Mutating an antibody Fv against an Smr domain-containing protein

The target, an Smr domain-containing protein from Actinomycetes, possibly one domain of it: MKLKLDLHDIFNKGHDIDRALRGIMDEAVAKKATLVEIIPGKGSGQLKKRVLRFLDQKDVKQLYHRVEKDSKNFGRLFVHFRWK

The starting Fv, with VH and VL each numbered sequentially: VH: QVQLQQSDAELVKPGASVKISCKASGYTLDKNLAHWVKQKPEQGLEWIGYILTQSDYTKYNEKFKGKATLTADKSSSTAYMQLNSLTSEDSAVYFCKMNIFEYWGQGTTLTVSS VL: DIVMTQSQKFMSTSLGNRVSVTCKASQNIFKFLAWFQQKPGQSPKTLIYSASTRHSGVPDRFTGSGSGTDFTLTINNVQSEDLAEYFCQQYLPGEYTFGGGTKLEIK

Predicted starting complex, target first:
Amino acid sequence: MKLKLDLHDIFNKGHDIDRALRGIMDEAVAKKATLVEIIPGKGSGQLKKRVLRFLDQKDVKQLYHRVEKDSKNFGRLFVHFRWK
Amino acid sequence: QVQLQQSDAELVKPGASVKISCKASGYTLDKNLAHWVKQKPEQGLEWIGYILTQSDYTKYNEKFKGKATLTADKSSSTAYMQLNSLTSEDSAVYFCKMNIFEYWGQGTTLTVSS
Amino acid sequence: DIVMTQSQKFMSTSLGNRVSVTCKASQNIFKFLAWFQQKPGQSPKTLIYSASTRHSGVPDRFTGSGSGTDFTLTINNVQSEDLAEYFCQQYLPGEYTFGGGTKLEIK
Repeated sequence: MKLKLDLHDIFNKGHDIDRALRGIMDEAVAKKATLVEIIPGKGSGQLKKRVLRFLDQKDVKQLYHRVEKDSKNFGRLFVHFRWK
Repeated sequence: QVQLQQSDAELVKPGASVKISCKASGYTLDKNLAHWVKQKPEQGLEWIGYILTQSDYTKYNEKFKGKATLTADKSSSTAYMQLNSLTSEDSAVYFCKMNIFEYWGQGTTLTVSS
Repeated sequence: DIVMTQSQKFMSTSLGNRVSVTCKASQNIFKFLAWFQQKPGQSPKTLIYSASTRHSGVPDRFTGSGSGTDFTLTINNVQSEDLAEYFCQQYLPGEYTFGGGTKLEIK
């Protein structure tokens, strides 16, 4: 199962972004998703940095296998999961 | 078939502590979030917290910090919630659930009575 | 805190009718909303997640709609086994919160 979070439409404060990121991760755990695609959207790369900081938190890092950066499609991040 | 089996109902005195268990069968605790929810009779539901069962990472509703302590034993596929310094306000049905919206336990009724 | 409001505490209907249960969030929760059914004396069961996706085994007469702040659970062709309390939960992380519930009675 593959999930997608598009942050293009989230132009609110950073705490709204962190909450949306946690929401998609909780859904990924619940549904045993194999992949979460995160689209940080526009800007100076600040959203991408925020997403990477979020993914580096201890409680989040434990949930996934690895992060893949999409160098060809501007700023997309793919969070890969492994399930038993 | 996944089942969450909670420990039996408890009748306790004010000031005591209780430990409620939630055993998963047909389901491993690997990378699962064990959530705990309080329901008072004729009332709504309150989220207490969760534990990431593999690593013992916990997150609590601020209202329940100091009241509830969440632990897990992944070798027995069991999550635990300890409630401390019990008062009549703690009388409720307590549910465990795996992940945010997958499986609910049958509930454990706690009665705190003098 | 995100407050979830279900303005109707009680609803009454007849077999075969359509009913809609509403849930309003105090701030944008995107699609991170679930609907639960709780029959008397039972634990809750998940009906809908991601605002509109039916959980496995849920009849297609249950549909969820909405996003942002306004959400609706629609029950088509109400059956006698639908006698239950229905409540929403937002799962936009922070402090996960539930609606107050809507009790459905069947005449």

The site centered on a helical stretch of the target from D16 to K31. Beside it lay helical D59, Q62 and L63, and loop residues including I10, K32, R82 and W83. All structures and binding changes here were computed, and none was checked by measurement. Each trial was compared with the reference, the best design so far, and its mutations were carried forward only if it became the new reference.

The first trial, VH F101D, replaced a CDR-H3 ring that rested against target E27, A30 and K31. The variant was predicted to bind worse, and its pose was uncertain. Aspartate probably covered less of the helix while bringing a negative charge near E27.

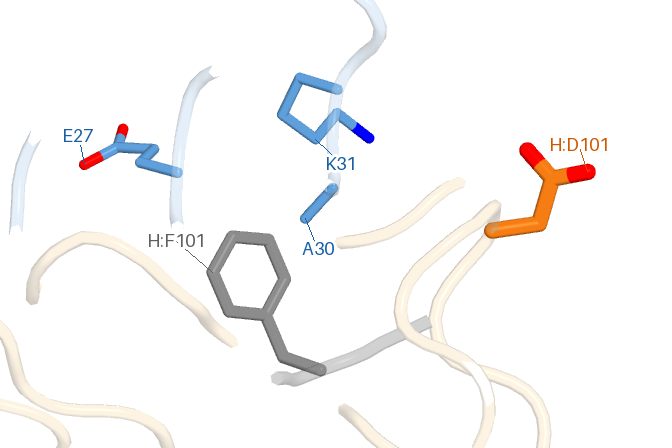
VH F101D, overlaid on the earlier pose, near target E27, A30 and K31, with the old side chain gray, the new one orange and target residues blue. The close-ups each come from a single predicted structure, whose polar contacts are dashed; the discussion ignores those that don't recur across predictions.

The next trial paired VL Q27Y with VL F32A. The glutamine only grazed target R19, while the phenylalanine lay on target A20 and G23. Predicted affinity was lower, with no reliable placement. Such small target residues leave a flat patch that suits a ring, so losing it may have mattered, though the mutations were not separated.

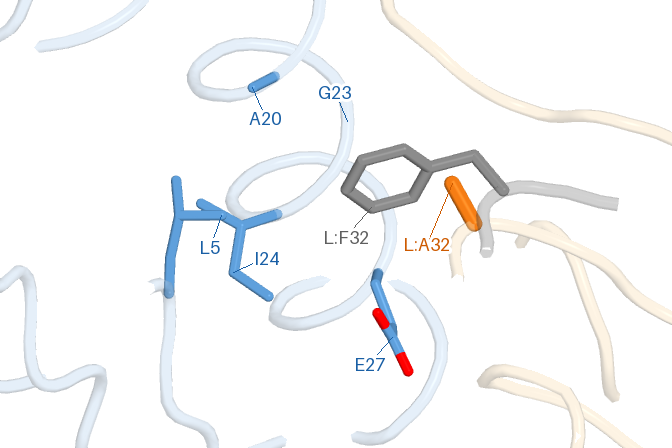
VL F32A with target L5, A20, G23, I24 and E27.

VL Y96R changed a CDR-L3 tyrosine that hydrogen-bonded to target D26. This design was predicted to bind worse and could not be positioned with confidence. Arginine can pair with aspartate, but the tyrosine's rigid shape may have mattered more than charge.

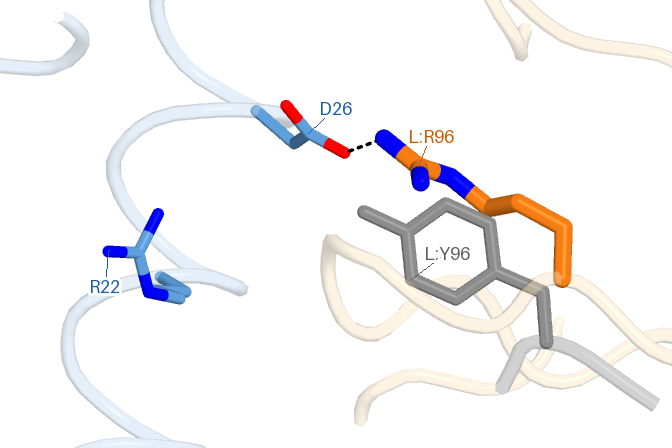
VL Y96R with target R22 and D26.

VH K31Y altered a CDR-H1 lysine that leaned on target W83 and hydrogen-bonded to the backbone of target R82. Predicted affinity fell, and the pose was doubtful. A ring presumably could not copy the lysine's flexible reach to that backbone.

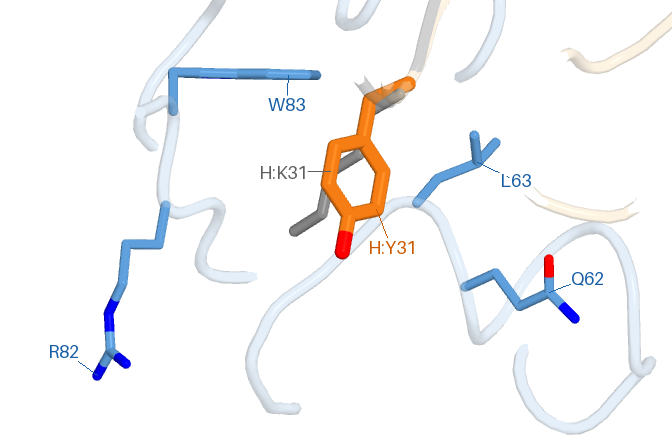
VH K31Y with target Q62, L63, R82 and W83.

VL Y49V shortened a framework residue that touched target K31. The result was predicted to bind worse, with no dependable pose. Valine was perhaps too short to lie along the lysine's hydrocarbon stem.

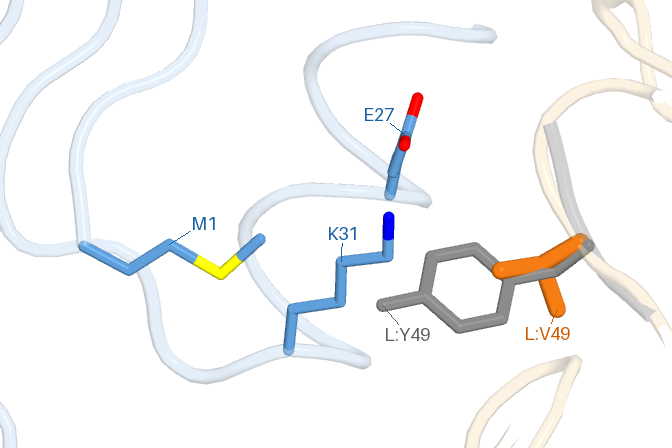
VL Y49V with target M1, E27 and K31.

VL P93G removed a CDR-L3 proline that contacted target R19, R22 and G23 and hydrogen-bonded through its backbone to R19. The variant was predicted to bind far better and became the reference. The glycine made a backbone-to-backbone hydrogen bond with R19. Elsewhere, VH I100 and VL Y96 settled against target D26, and VH K31 reached target L63. Glycine has the amide hydrogen and flexibility that proline lacks, which may have let the Fv seat more closely.

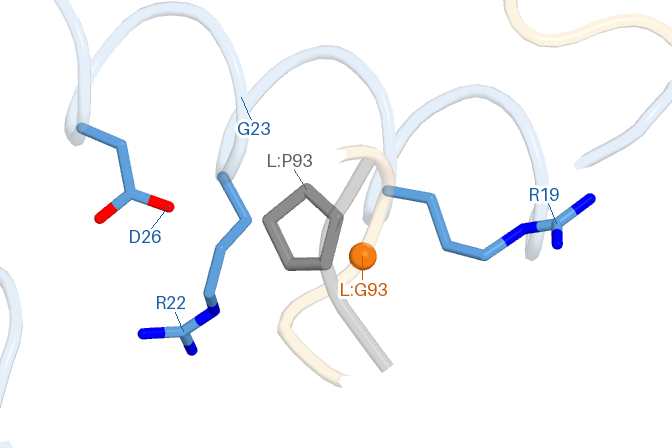
VL P93G with target R19, R22, G23 and D26.

VH I100F came together with VL G94N. The isoleucine sat against target D26, and the glycine just brushed target R22. Predicted affinity was far lower, and the arrangement was uncertain. Both mutations added bulk, and either could have crowded the helix.

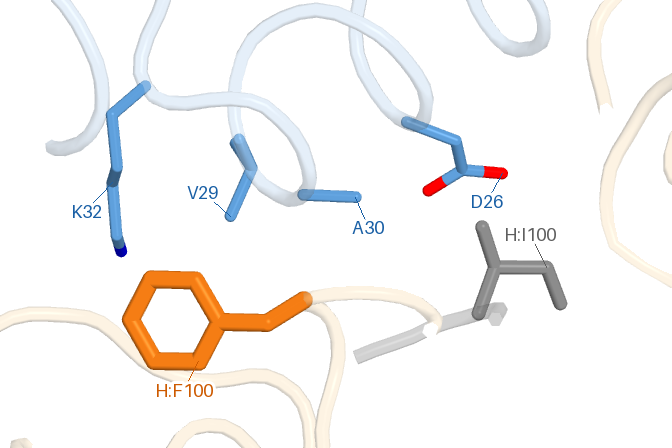
VH I100F, overlaid on the earlier pose, near target D26, V29, A30 and K32.

VH K31F again replaced the lysine, which now touched target L63 and W83 and still bonded to the R82 backbone. It was predicted to bind far worse. The phenylalanine found no lasting contact, and VH N32 lost its hydrogen bond to target K32. As with tyrosine, a stiff ring seemed a poor substitute for a long, flexible hydrogen-bond donor.

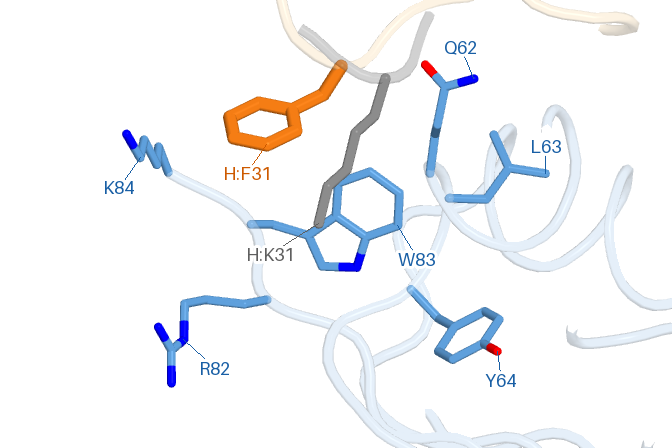
VH K31F with target Q62, L63, Y64, R82, W83 and K84.

VL F32I exchanged the ring lying across target A20, G23 and E27 for a branched side chain. Predicted affinity was much lower, and no trustworthy pose emerged. Since isoleucine is also hydrophobic, the patch probably called for a broad, flat shape, consistent with the earlier alanine variant.

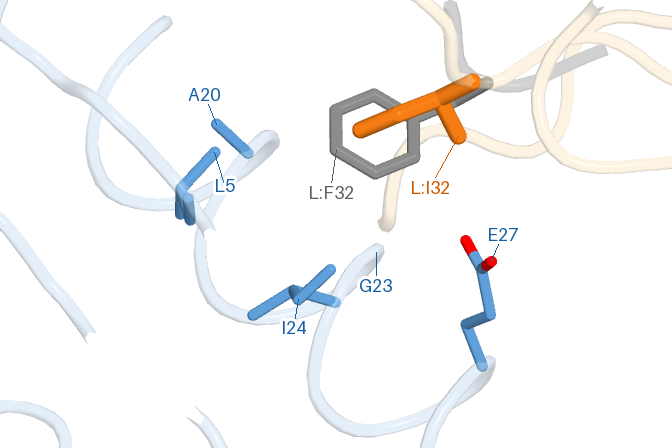
VL F32I with target L5, A20, G23, I24 and E27.

VL Y49H and VL L92I were tried together, at residues touching target K31 and R19, respectively. The pair was predicted to bind worse. Both new residues kept those partners, and VL I2 and VL F30 gained contacts with target R19 and A20. However, the VL G93 hydrogen bond, the salt bridge from VH E102 to target K31, and the VH K31 contact with target L63 disappeared. The lost polar links may have outweighed the gains, but neither mutation could be singled out.

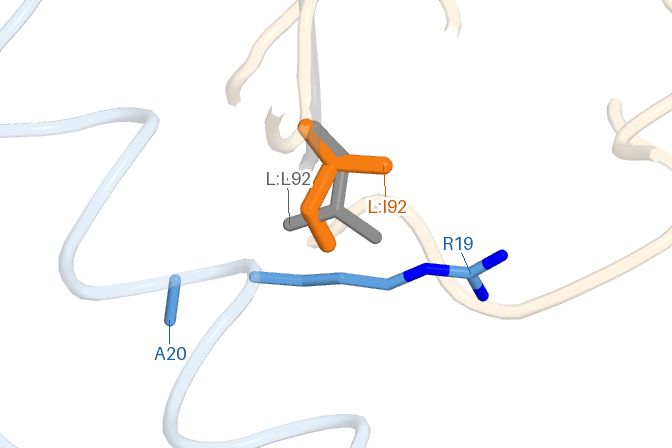
VL L92I with target R19 and A20.

Another trial combined VH S55Y and VH E102L. The serine hydrogen-bonded to target Q62, while the glutamate touched target A30 and formed the salt bridge with target K31. Predicted affinity dropped sharply. The tyrosine merely rested on Q62, and the leucine kept only A30. VH K31 also left target L63 and W83, and VH N32 lost its bond to target K32. Trading polar links for nonpolar contact was the likely cost.

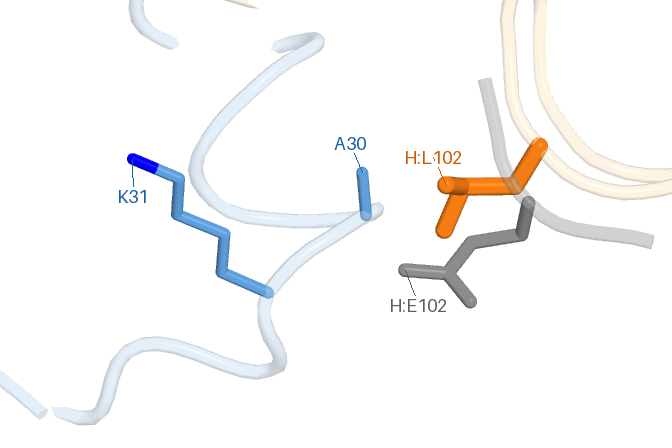
VH E102L with target A30 and K31.

VH L52Y enlarged a CDR-H2 residue lying against target Q62 and L63. This variant was predicted to bind better and became the reference. The tyrosine kept both partners. VH L33 now met target V29, and VH K31 gave up target L63 but gained a backbone hydrogen bond to target K32. The larger ring may have covered this patch better and nudged CDR-H1 into a closer fit.

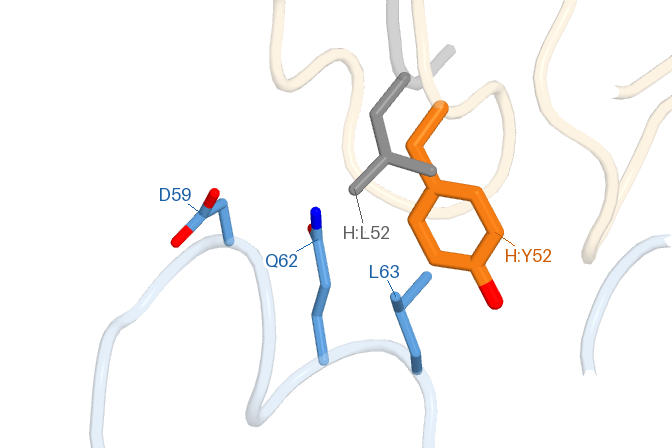
VH L52Y with target D59, Q62 and L63.

VH E102D was paired with VL Y91H. The glutamate contacted target A30 and K31, and the tyrosine both touched and hydrogen-bonded to target E27. The design was predicted to bind far worse. The aspartate only skimmed A30, and the histidine scarcely reached target G23. VH N99, VH I100 and VL F32 lost contacts along the helix, despite gains elsewhere that included a hydrogen bond from VH Y57 to target D59. Both replacements were shorter, so either may have lacked the necessary reach.

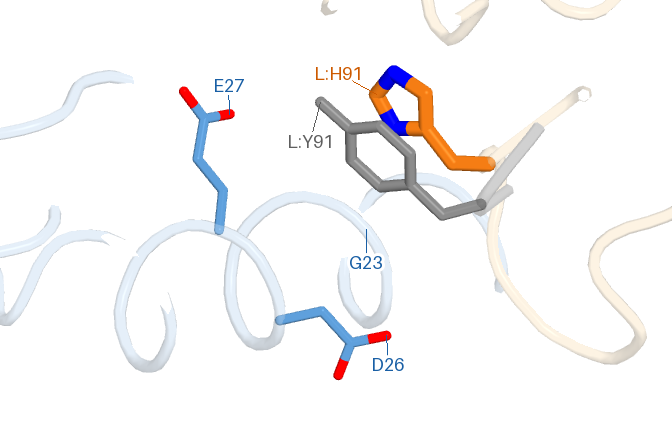
VL Y91H with target G23, D26 and E27.

VH F101R replaced the ring against target E27, A30 and K31 with a positive side chain. Predicted affinity was far lower, and the placement was unreliable. With both charges now disfavored, the position seemed to depend on nonpolar coverage of the helix.

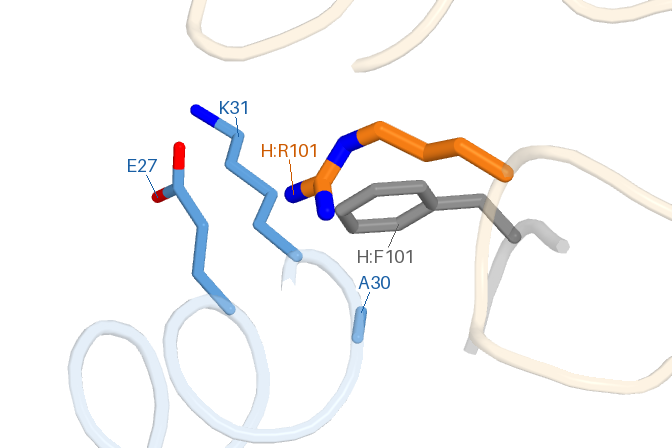
VH F101R with target E27, A30 and K31.

VH L33Y and VL L92G changed leucines that touched target V29 and R19, respectively. Together they were predicted to bind better, and this design became the reference. The tyrosine spanned target V29 and L63. VL G92 and VL N28 formed backbone hydrogen bonds to R19, and VL F30 gained contact with target R19 and A20. The VL G93 hydrogen bond was lost, as was a salt bridge from VL K31 to target E27. The ring may have filled space between helices while glycine made room for R19, but their shares were not separated.

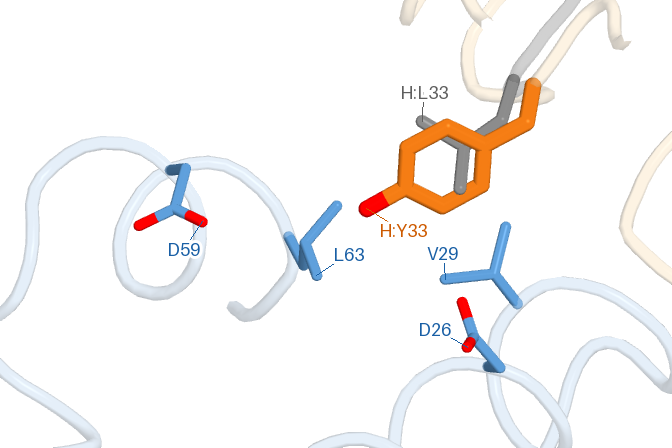
VH L33Y with target D26, V29, D59 and L63.

That design was the overall best, carrying VH L33Y, VH L52Y, VL L92G and VL P93G. It was predicted to bind far better than the start, with a confidently modelled interface.

The final sequence: VH: QVQLQQSDAELVKPGASVKISCKASGYTLDKNYAHWVKQKPEQGLEWIGYIYTQSDYTKYNEKFKGKATLTADKSSSTAYMQLNSLTSEDSAVYFCKMNIFEYWGQGTTLTVSS VL: DIVMTQSQKFMSTSLGNRVSVTCKASQNIFKFLAWFQQKPGQSPKTLIYSASTRHSGVPDRFTGSGSGTDFTLTINNVQSEDLAEYFCQQYGGGEYTFGGGTKLEIK

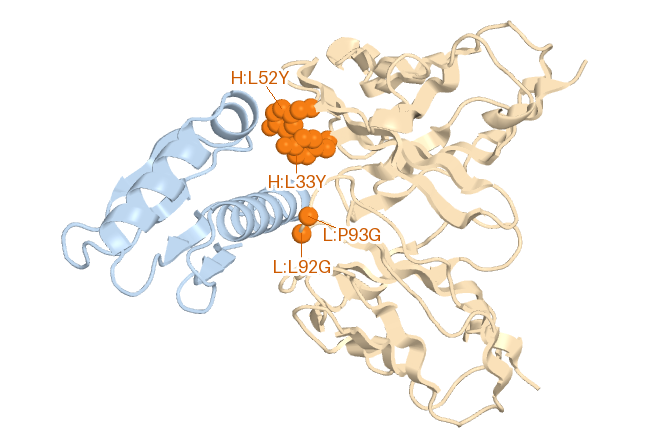
The final complex, with the target pale blue, the binder pale orange and side chains that differ from the start as orange spheres.

The predictions favored aromatic coverage of the target's main helix, with VL F32 over A20 and G23 and VH F101 over E27, A30 and K31. Toward target V29, Q62 and L63, they favored tyrosine at VH 52 and, in a paired change, at VH 33. Near target R19 they favored small, flexible residues and backbone hydrogen bonds, most clearly glycine at VL 93, with VL 92 supported only in that same pair.

The favored designs also kept polar partners of sufficient reach: VH K31 for the target R82 backbone, VH E102 for target K31, VL Y91 for target E27 and VL Y96 for target D26, along with VH S55 for target Q62. The predictions argued against charge at VH 101, rings at VH 31, arginine at VL 96, and smaller side chains at VL 32 or VL 49. On paired evidence alone, they also discouraged added bulk at VH 100 and VL 94, and shortening or removing those polar partners.